The target was acylphosphatase from Bombilactobacillus: MTTKHIAVDVYGRVQGVGFRYTTLSYAQKYELVGSVANRSDGSVHIEAQGTAENLSKFLHIIKSGPSHFAHVDHVQVQERPLENYSQFSIS

The starting binder was an antibody Fv: VH: QVQLVQSGAEVKKPGSSVKVSCKASGYTSTIYYIHWVRQAPGQGLEWMGEINIGPGVADYNQRFKGRVTITADESTSTAYMELSSLRSEDTAVYYCARGSKRRGATFDIWGQGTLVTVSS VL: DIVMTQTPLSLSVTPGQPASISCRSSQSLLASDGKNLLHWYLQKPGQSPQLLIYEASKRASGVPDRFSGSGSGTDFTLKISRVEAEDVGVYYCMQALKFPATFGQGTKLEIK

A model of the two together, with the target as the first chain:
Amino acid sequence: MTTKHIAVDVYGRVQGVGFRYTTLSYAQKYELVGSVANRSDGSVHIEAQGTAENLSKFLHIIKSGPSHFAHVDHVQVQERPLENYSQFSIS
Amino acid sequence: QVQLVQSGAEVKKPGSSVKVSCKASGYTSTIYYIHWVRQAPGQGLEWMGEINIGPGVADYNQRFKGRVTITADESTSTAYMELSSLRSEDTAVYYCARGSKRRGATFDIWGQGTLVTVSS
Amino acid sequence: DIVMTQTPLSLSVTPGQPASISCRSSQSLLASDGKNLLHWYLQKPGQSPQLLIYEASKRASGVPDRFSGSGSGTDFTLKISRVEAEDVGVYYCMQALKFPATFGQGTKLEIK
């Protein structure tokens, strides 16, 4: 099991639709640490760290929309160096 | 054709809890949203929350402030809504409704409703 | 929360005549992709709600073409070109743009 860190930028109808709170719930389910935040351009930014397997499951949910009211147009994913996160938080 | 079948009517005392079930029959998918919507007597419709049946992750209207818990059993295609610390104002018909991923945010199939009466 | 306001709250119509129901939102429901995330439901007496119109103007499967929806932004209208006895019930608009989803108060349609 390899630990990886990804940065994910999510574009679409993704703010004000329960996205961040639902993302937190999925991150906890998949034992991920990191953060989720709204950006001023209307996108959602996610930092997620955990096993490659669990990150893959998490990304699948994010791309499909973690709540019914969300609509994801596309995502951008970048691998990042490991960080010292202790939990997954909303910022 | 998919049908949502809900558990029967309940009479409860204030301070107790109620758990309503919603079973999908006829067709099931691992990616369904089940929504809970209630209607007090003579009142309109109020959205309570949703659950993604497959992963079992729920999201809630903050108005219920942790009194509502929505869960699912994917193997039986059943969602549950539990409302705790019941008050007389919680007397309502509780509906479950399906939202599909293809056309988000519509409730295209509804259960028959479950009357919950809270009386002192 | 986005407030949804319906007018009228009650409507009595002679069979065969048109009916019109207004729905206003406290915020624009026009999404960045050009869709208006406003839906209409009908709740017939003693029944669960049913989807009638989605995205302001699109009829749900099985809905007769005498039902039409229009509007954009904050102002929406449901029209029934010729009211039939089976159209009796309460009509609700719902916004699905912002969390939490919210409904209008309902418009009760009755036959004279």
């Amino acid at each position: 099991m390899t630990t990886k860190h990804i940065a994910v930028d999510v574009y679409g109808r993704v703010q004000g639709v329960g996205f961040r709170y639902t993302t937190l719930s999925y991150a906890q389910k998949y034992e991920l640490v990191g953060s989720v935040a709204n950006r001023s351009d209307g996108s959602v930014h996610i930092e997620a760290q955990g096993t490659a397997e669990n990150l893959s499951k998490f990304l699948h949910i994010i791309k499909s929309g973690p709540s019914h009211f969300a609509h994801v147009d596309h995502v951008q994913v970048q691998e990042r160096p490991l960080e010292n996160y202790s939990q997954f938080s909303i910022s | 054709q998919v049908q949502l079948v809900q558990s029967g009517a309940e009479v409860k005392k204030p301070g107790s809890s109620v758990k309503v079930s919603c079973k999908a029959s006829g067709y099931t998918s691992t990616i369904y949203y089940i929504h809970w919507v209630r209607q007090a007597p003579g009142q309109g419709l109020e959205w309570m929350g949703e659950i993604n049946i497959g992963p079992g992750v729920a999201d809630y209207n903050q108005r219920f402030k942790g009194r509502v818990t929505i869960t699912a059993d994917e193997s039986t295609s059943t969602a549950y809504m539990e409302l705790s610390s019941l008050r007389s104002e919680d007397t309502a018909v509780y509906y479950c409704a399906r939202g599909s991923k293809r056309r988000g945010a519509t409730f295209d199939i509804w259960g028959q409703g479950t009357l919950v009466t809270v009386s002192s | 929360d986005i407030v949804m306001t319906q007018t009228p709250l009650s409507l009595s119509v002679t069979p065969g005549q048109p009916a019109s129901i207004s729905c206003r939102s406290s915020q624009s429901l026009l999404a960045s992709d050009g869709k208006n995330l406003l839906h209409w439901y009908l709740q017939k007496p003693g029944q669960s709600p049913q989807l009638l119109i989605y995205e302001a103007s699109k009829r749900a499967s099985g809905v007769p073409d005498r039902f039409s929806g229009s509007g954009s932004g904050t102002d929406f209208t449901l029209k029934i070109s010729r009211v039939e006895a089976e159209d009796v019930g309460v009509y609700y608009c719902m916004q699905a743009l912002k969390f939490p989803a919210t409904f209008g108060q309902g418009t009760k349609l009755e036959i004279k």

The site comprised two target loops, Q15–G18 and G65–F69, a helix face running from Y21 to K29, and strand residues R13, H71 and D73. Binder residues are marked HC (heavy chain) or LC (light chain) and numbered sequentially along each chain. All structures and effects on binding were computed by structure prediction, and none was measured. Each round added a mutation to the baseline, the best design up to that point.

In round 1, introducing HC G99N into CDR-H3 severely compromised predicted affinity. The glycine had only grazed target H68, and the variant could not be placed reliably on the target. The loop may have lacked room for a side chain.

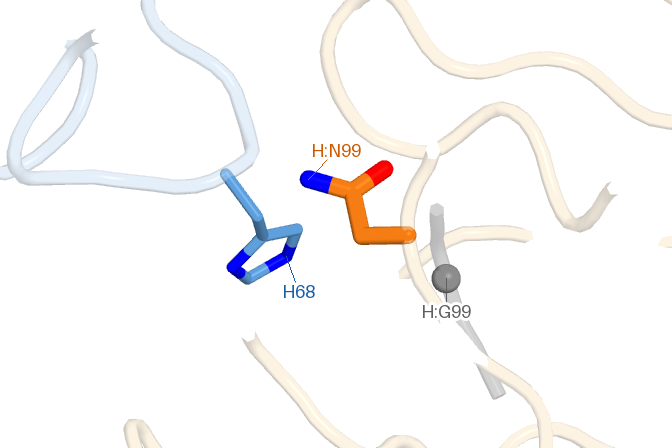
HC G99N near target H68, with the old residue in gray, the new one in orange and the target in blue. In every panel, a dashed line is a polar contact in that particular model; the text counts only contacts that most of the models share.

In round 2, the HC V57L form was predicted to grip the target far less tightly. This CDR-H2 valine had rested against target Y26, whereas leucine gave no dependable binding mode. Both are hydrophobic, so shape was the likelier problem.

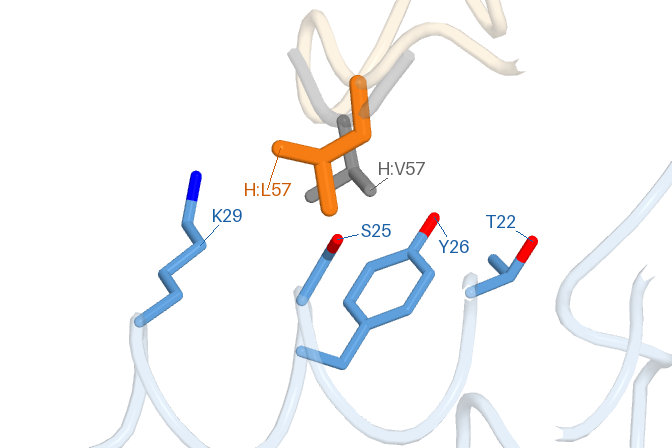
HC V57L beside target T22, S25, Y26 and K29.

Against the baseline, HC G99Y lost heavily on predicted binding in round 3. The glycine's faint contact with target H68 gave way to an uncertain complex, as with asparagine, again suggesting a need for glycine's small size or backbone freedom.

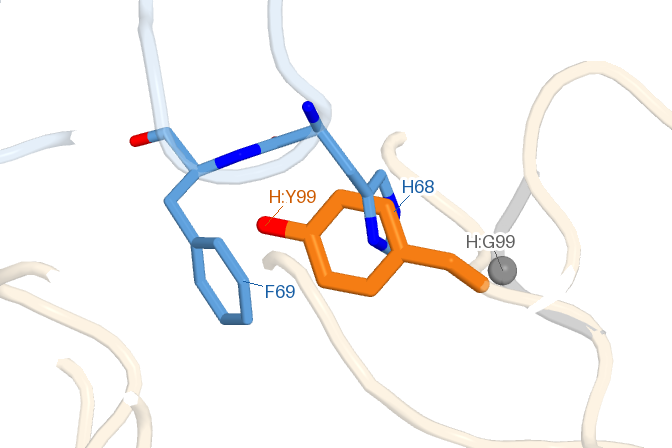
HC G99Y laid onto the earlier design's pose, with target H68 and F69.

In round 4, variant HC K101Q showed a large loss of predicted affinity. This CDR-H3 lysine had only brushed target S64 and G65, yet glutamine left the binding mode unresolved. Such marginal contacts did not explain the loss.

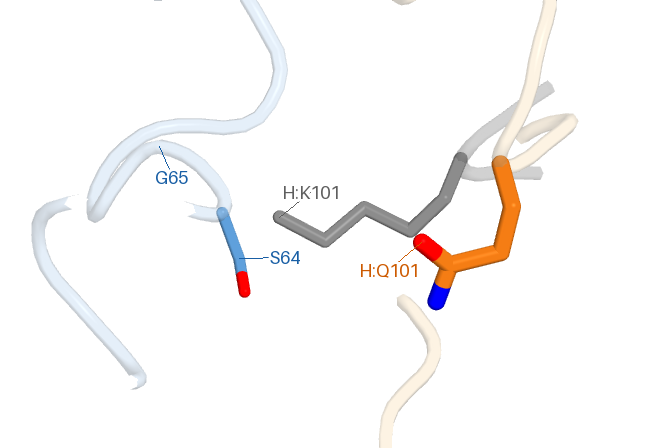
HC K101Q near target S64 and G65.

With LC F99A in round 5, the binder was expected to bind more avidly, and this variant became the baseline. The CDR-L3 position kept its backbone-to-backbone hydrogen bond with target G16 and its contact with V17, while exchanging contact with target G18 for F69. The aromatic ring was apparently dispensable, and a methyl group may have let the loop settle better between the two target loops.

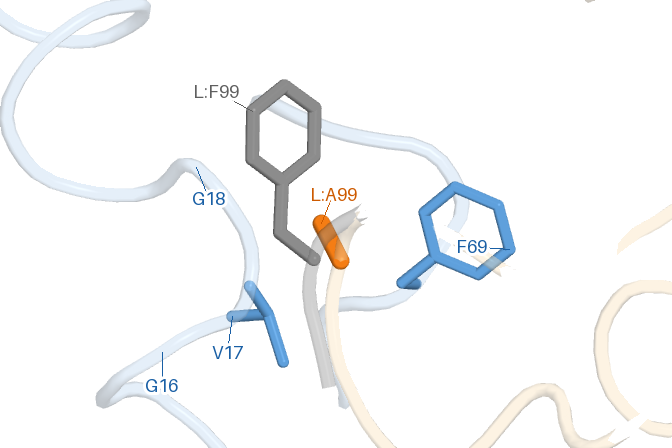
LC F99A with target G16, V17, G18 and F69.

Introduced in round 6, HC K101H compromised predicted affinity. Histidine lay against target S64, where lysine had only skimmed S64 and H68, and the HC G104 backbone gained a hydrogen bond to target H68. However, HC H35 and LC A96 lost their packing with target F69, as did HC A105 with H68. The gains seemingly did not repay that looser fit.

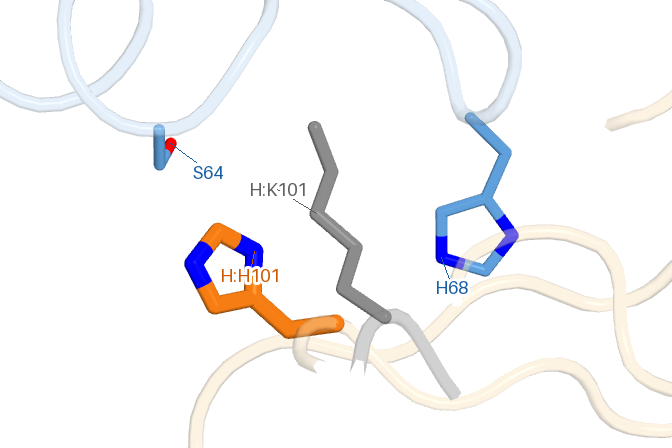
HC K101H with target S64 and H68, the old binder laid onto the new pose.

In round 7, the HC N52D form held the target far less tightly in the prediction. The CDR-H2 asparagine had hydrogen-bonded to target Y26, and no reliable complex emerged with aspartate. The two are nearly the same shape, which pointed to the added charge or the lost amide donor.

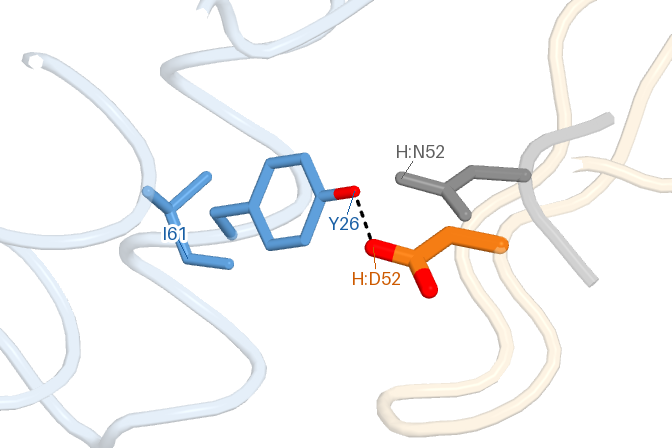
HC N52D near target Y26 and I61.

Against the baseline, HC T106N in CDR-H3 lost on computed binding in round 8. Threonine had lightly touched target H68, while asparagine made no lasting target contact. HC P55, HC G104 and LC A31 gained contacts, but HC A105 no longer packed against target H68, suggesting an indirect effect on loop shape.

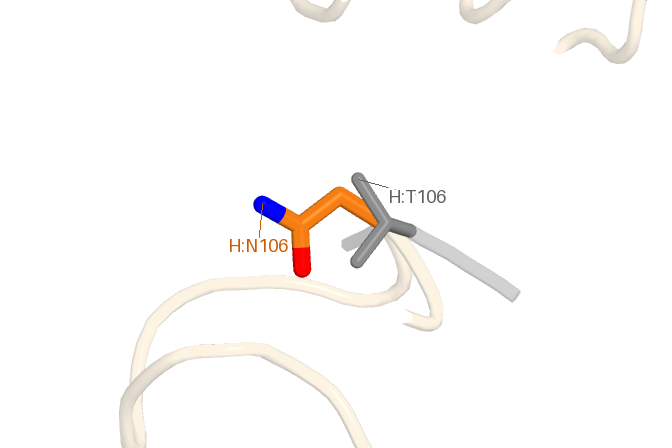
HC T106N, with no target residue close enough to be drawn.

In round 9, variant HC E50L showed a loss of predicted affinity. The CDR-H2 glutamate had hydrogen-bonded to the backbone of target H68 and pressed against H68 and F69. Leucine, whose side chain cannot form that bond, scarcely reached either. Packing of HC Y33 with target S67 and of HC D59 with target T22 also lapsed.

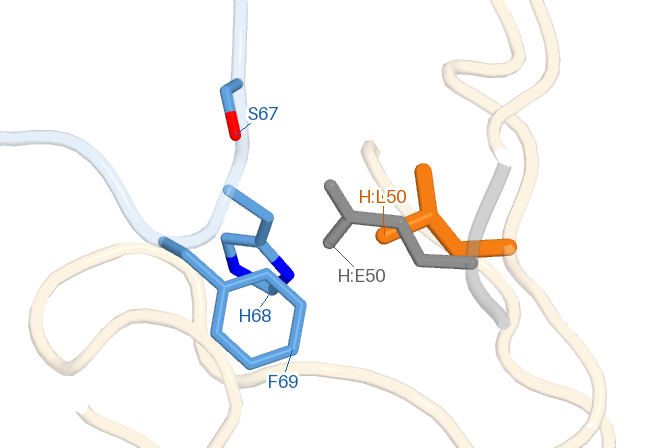
HC E50L with target S67, H68 and F69.

With HC G99E in round 10, the binder was expected to bind far less avidly. Glycine had sat at the edge of target H68, and glutamate yielded no trustworthy placement. Amide, aromatic and acidic replacements had now fared alike, implicating space or backbone geometry over any particular chemistry.

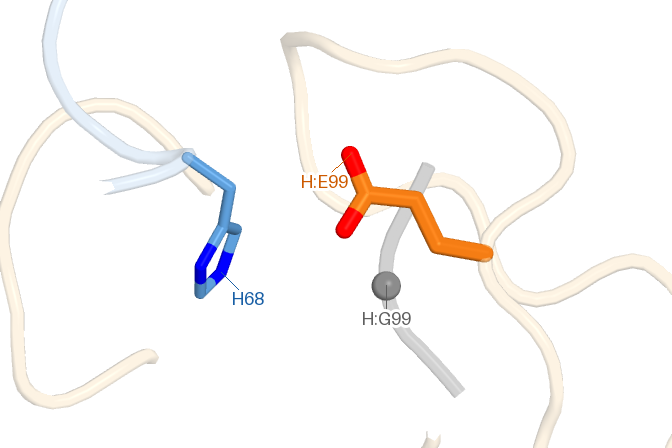
HC G99E near target H68.

Introduced into CDR-H1 in round 11, HC Y33L lowered predicted affinity. Tyrosine had covered target S67 and H68, but leucine reached only H68. Despite new contacts elsewhere, HC E50 lost its hydrogen bond to the target H68 backbone, and both it and HC H35 lost packing with target F69. The ring may have helped hold this target loop against neighboring binder residues.

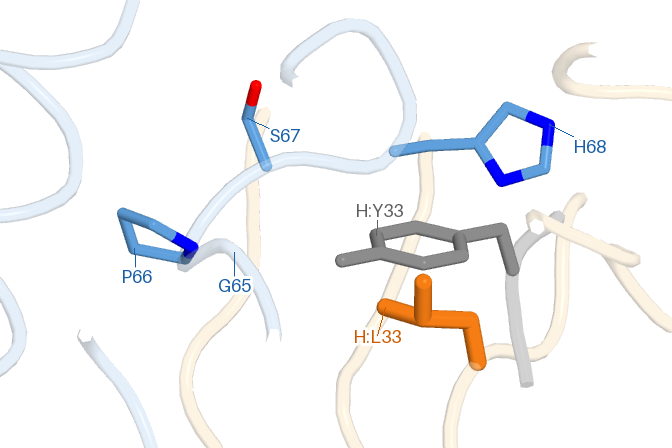
HC Y33L beside target G65, P66, S67 and H68.

In round 12, the HC T106Q form was modelled as gripping less tightly. Glutamine gave up threonine's slight contact with target H68, which also lost its packing with HC A105 and its backbone hydrogen bond to HC E50. Both amides tried here had disturbed HC A105, so the branched threonine plausibly supported the loop.

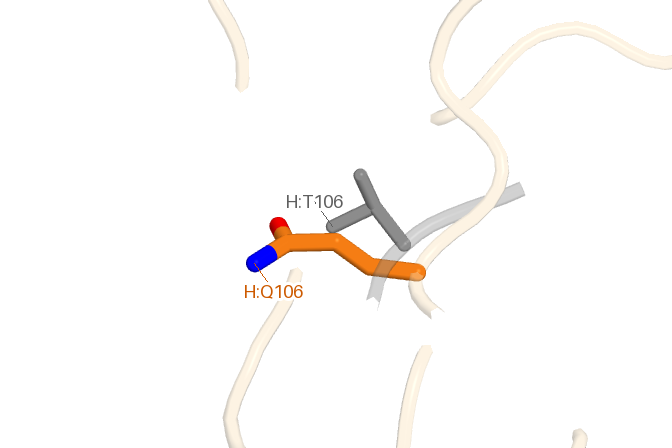
HC T106Q, with no target residue near enough to be shown.

Against the baseline, LC A101L lost by a wide margin on predicted binding in round 13. This CDR-L3 alanine had sat against target F69, and the leucine variant could not be positioned with confidence. The larger side chain probably crowded the space occupied by the target's ring.

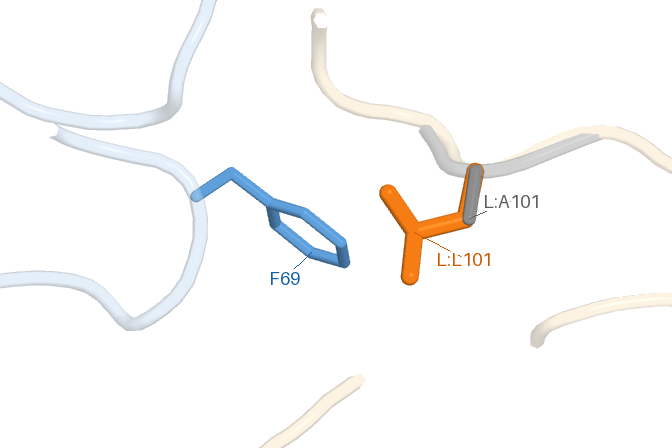
LC A101L laid onto the earlier design's pose, with target F69.

In round 14, variant LC A31D showed a gain in predicted affinity and was carried forward alongside LC F99A. The CDR-L1 alanine had hardly reached target R13, whereas aspartate lay against it and formed a salt bridge. Pairing the arginine with an opposite charge was the likely source of the gain.

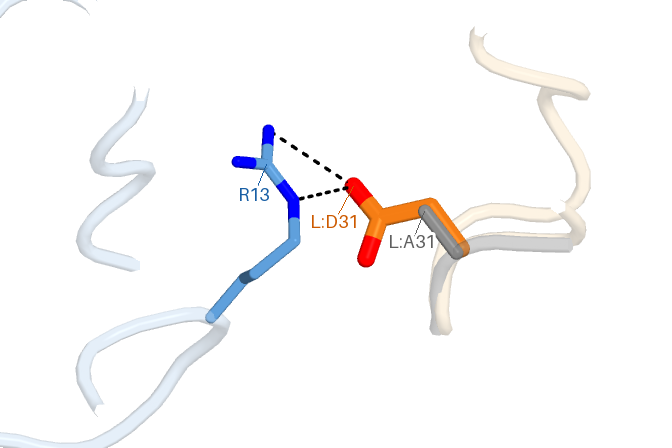
LC A31D beside target R13.

With HC V57A in round 15, the binder was expected to bind much less avidly. In this baseline, valine nestled against target T22, S25 and Y26, and alanine gave no well-defined complex. Since leucine had also fared poorly, the helix face appeared to select for valine's size and branching.

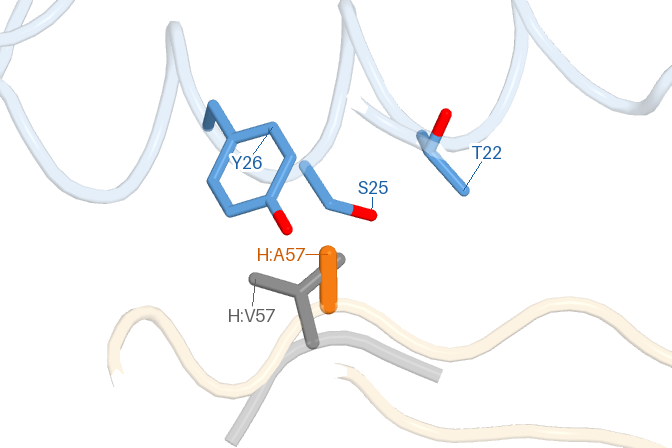
HC V57A with target T22, S25 and Y26.

Introduced into CDR-L3 in round 16, LC L97Y improved predicted affinity and joined the baseline. Like leucine, tyrosine lay along target R13 and hydrogen-bonded to it through the binder backbone, while LC S32 gained a hydrogen bond to target D73. That bond, or the favorable pairing of an aromatic ring with arginine, may have accounted for the improvement.

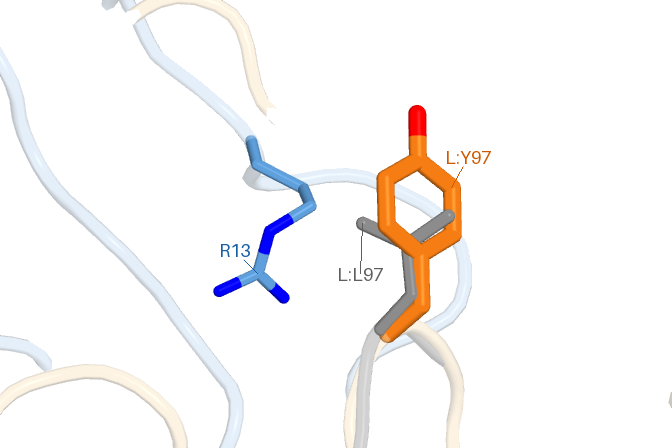
LC L97Y beside target R13.

In round 17, the LC A96G form was predicted to grip far less tightly. The CDR-L3 alanine had pressed against target F69, which glycine only grazed. LC K98 also lost its hydrogen bond to the target Q15 backbone, and LC D31 its packing with target R13. Removing the methyl group may have both opened a gap and loosened the loop.

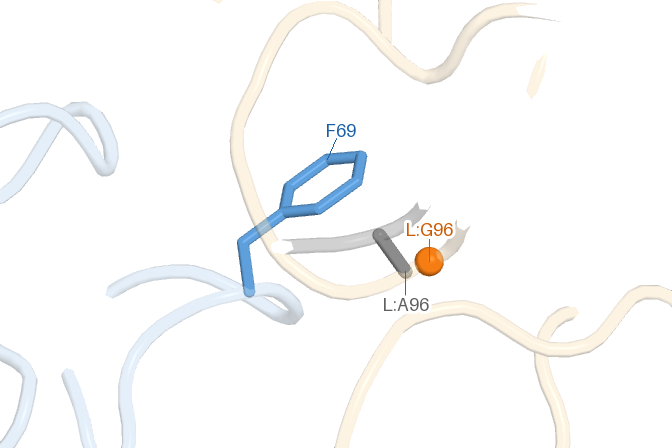
LC A96G near target F69.

Against the baseline, HC V57G lost heavily on predicted binding in round 18. Valine's packing with target T22, S25 and Y26 dwindled to glancing contact. Nearby CDR-H2 contacts rearranged, HC R103 lost packing with target H71, and LC S32 lost its bond to target D73. This was again consistent with a need for a close fit against the helix.

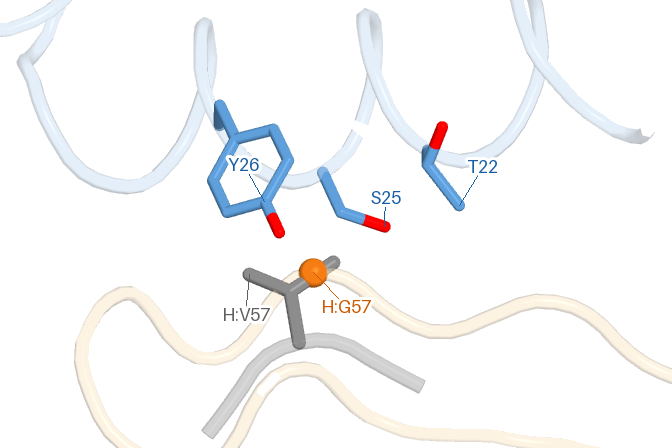
HC V57G with target T22, S25 and Y26.

The best design, LC A31D/L97Y/F99A, had a confidently modelled interface and was predicted to bind far better than the starting Fv: VH: QVQLVQSGAEVKKPGSSVKVSCKASGYTSTIYYIHWVRQAPGQGLEWMGEINIGPGVADYNQRFKGRVTITADESTSTAYMELSSLRSEDTAVYYCARGSKRRGATFDIWGQGTLVTVSS VL: DIVMTQTPLSLSVTPGQPASISCRSSQSLLDSDGKNLLHWYLQKPGQSPQLLIYEASKRASGVPDRFSGSGSGTDFTLKISRVEAEDVGVYYCMQAYKAPATFGQGTKLEIK

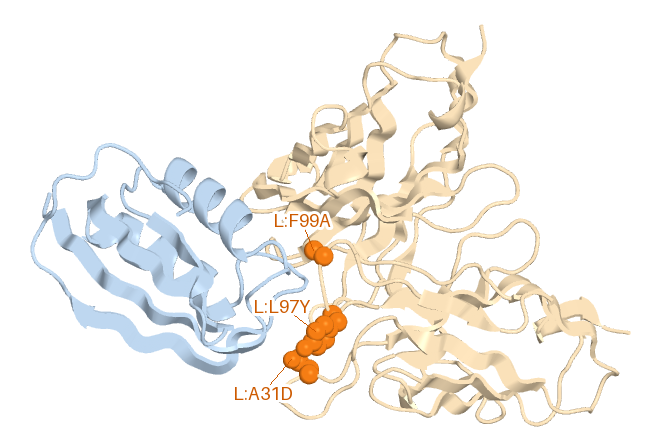
The final complex, with the target in pale blue, the binder in pale orange and the side chains of LC A31D/L97Y/F99A as orange spheres.

Overall, the predictions favored a binder that closely enclosed target H68 and F69. H68 took hydrogen bonds from HC H35, HC E50 and the HC S100 backbone, with aromatic HC Y33 alongside. F69 sat among HC H35, W47, E50 and A105 and the alanines at LC 96, 99 and 101, where a methyl group was preferred to glycine, phenylalanine and leucine, respectively. Target R13 was best met by an acid at LC 31 and an aromatic ring at LC 97, while LC K98 and A99 hydrogen-bonded to the backbone of target Q15 and G16. The target helix favored valine at HC 57 and a neutral amide at HC 52.

The predictions argued against adding a side chain at HC G99, resizing HC V57, placing an acid at HC 52, or substituting leucine for HC Y33 or E50. They also favored retaining HC K101 and T106, whose replacements lowered predicted affinity even though the original residues made little contact with the target.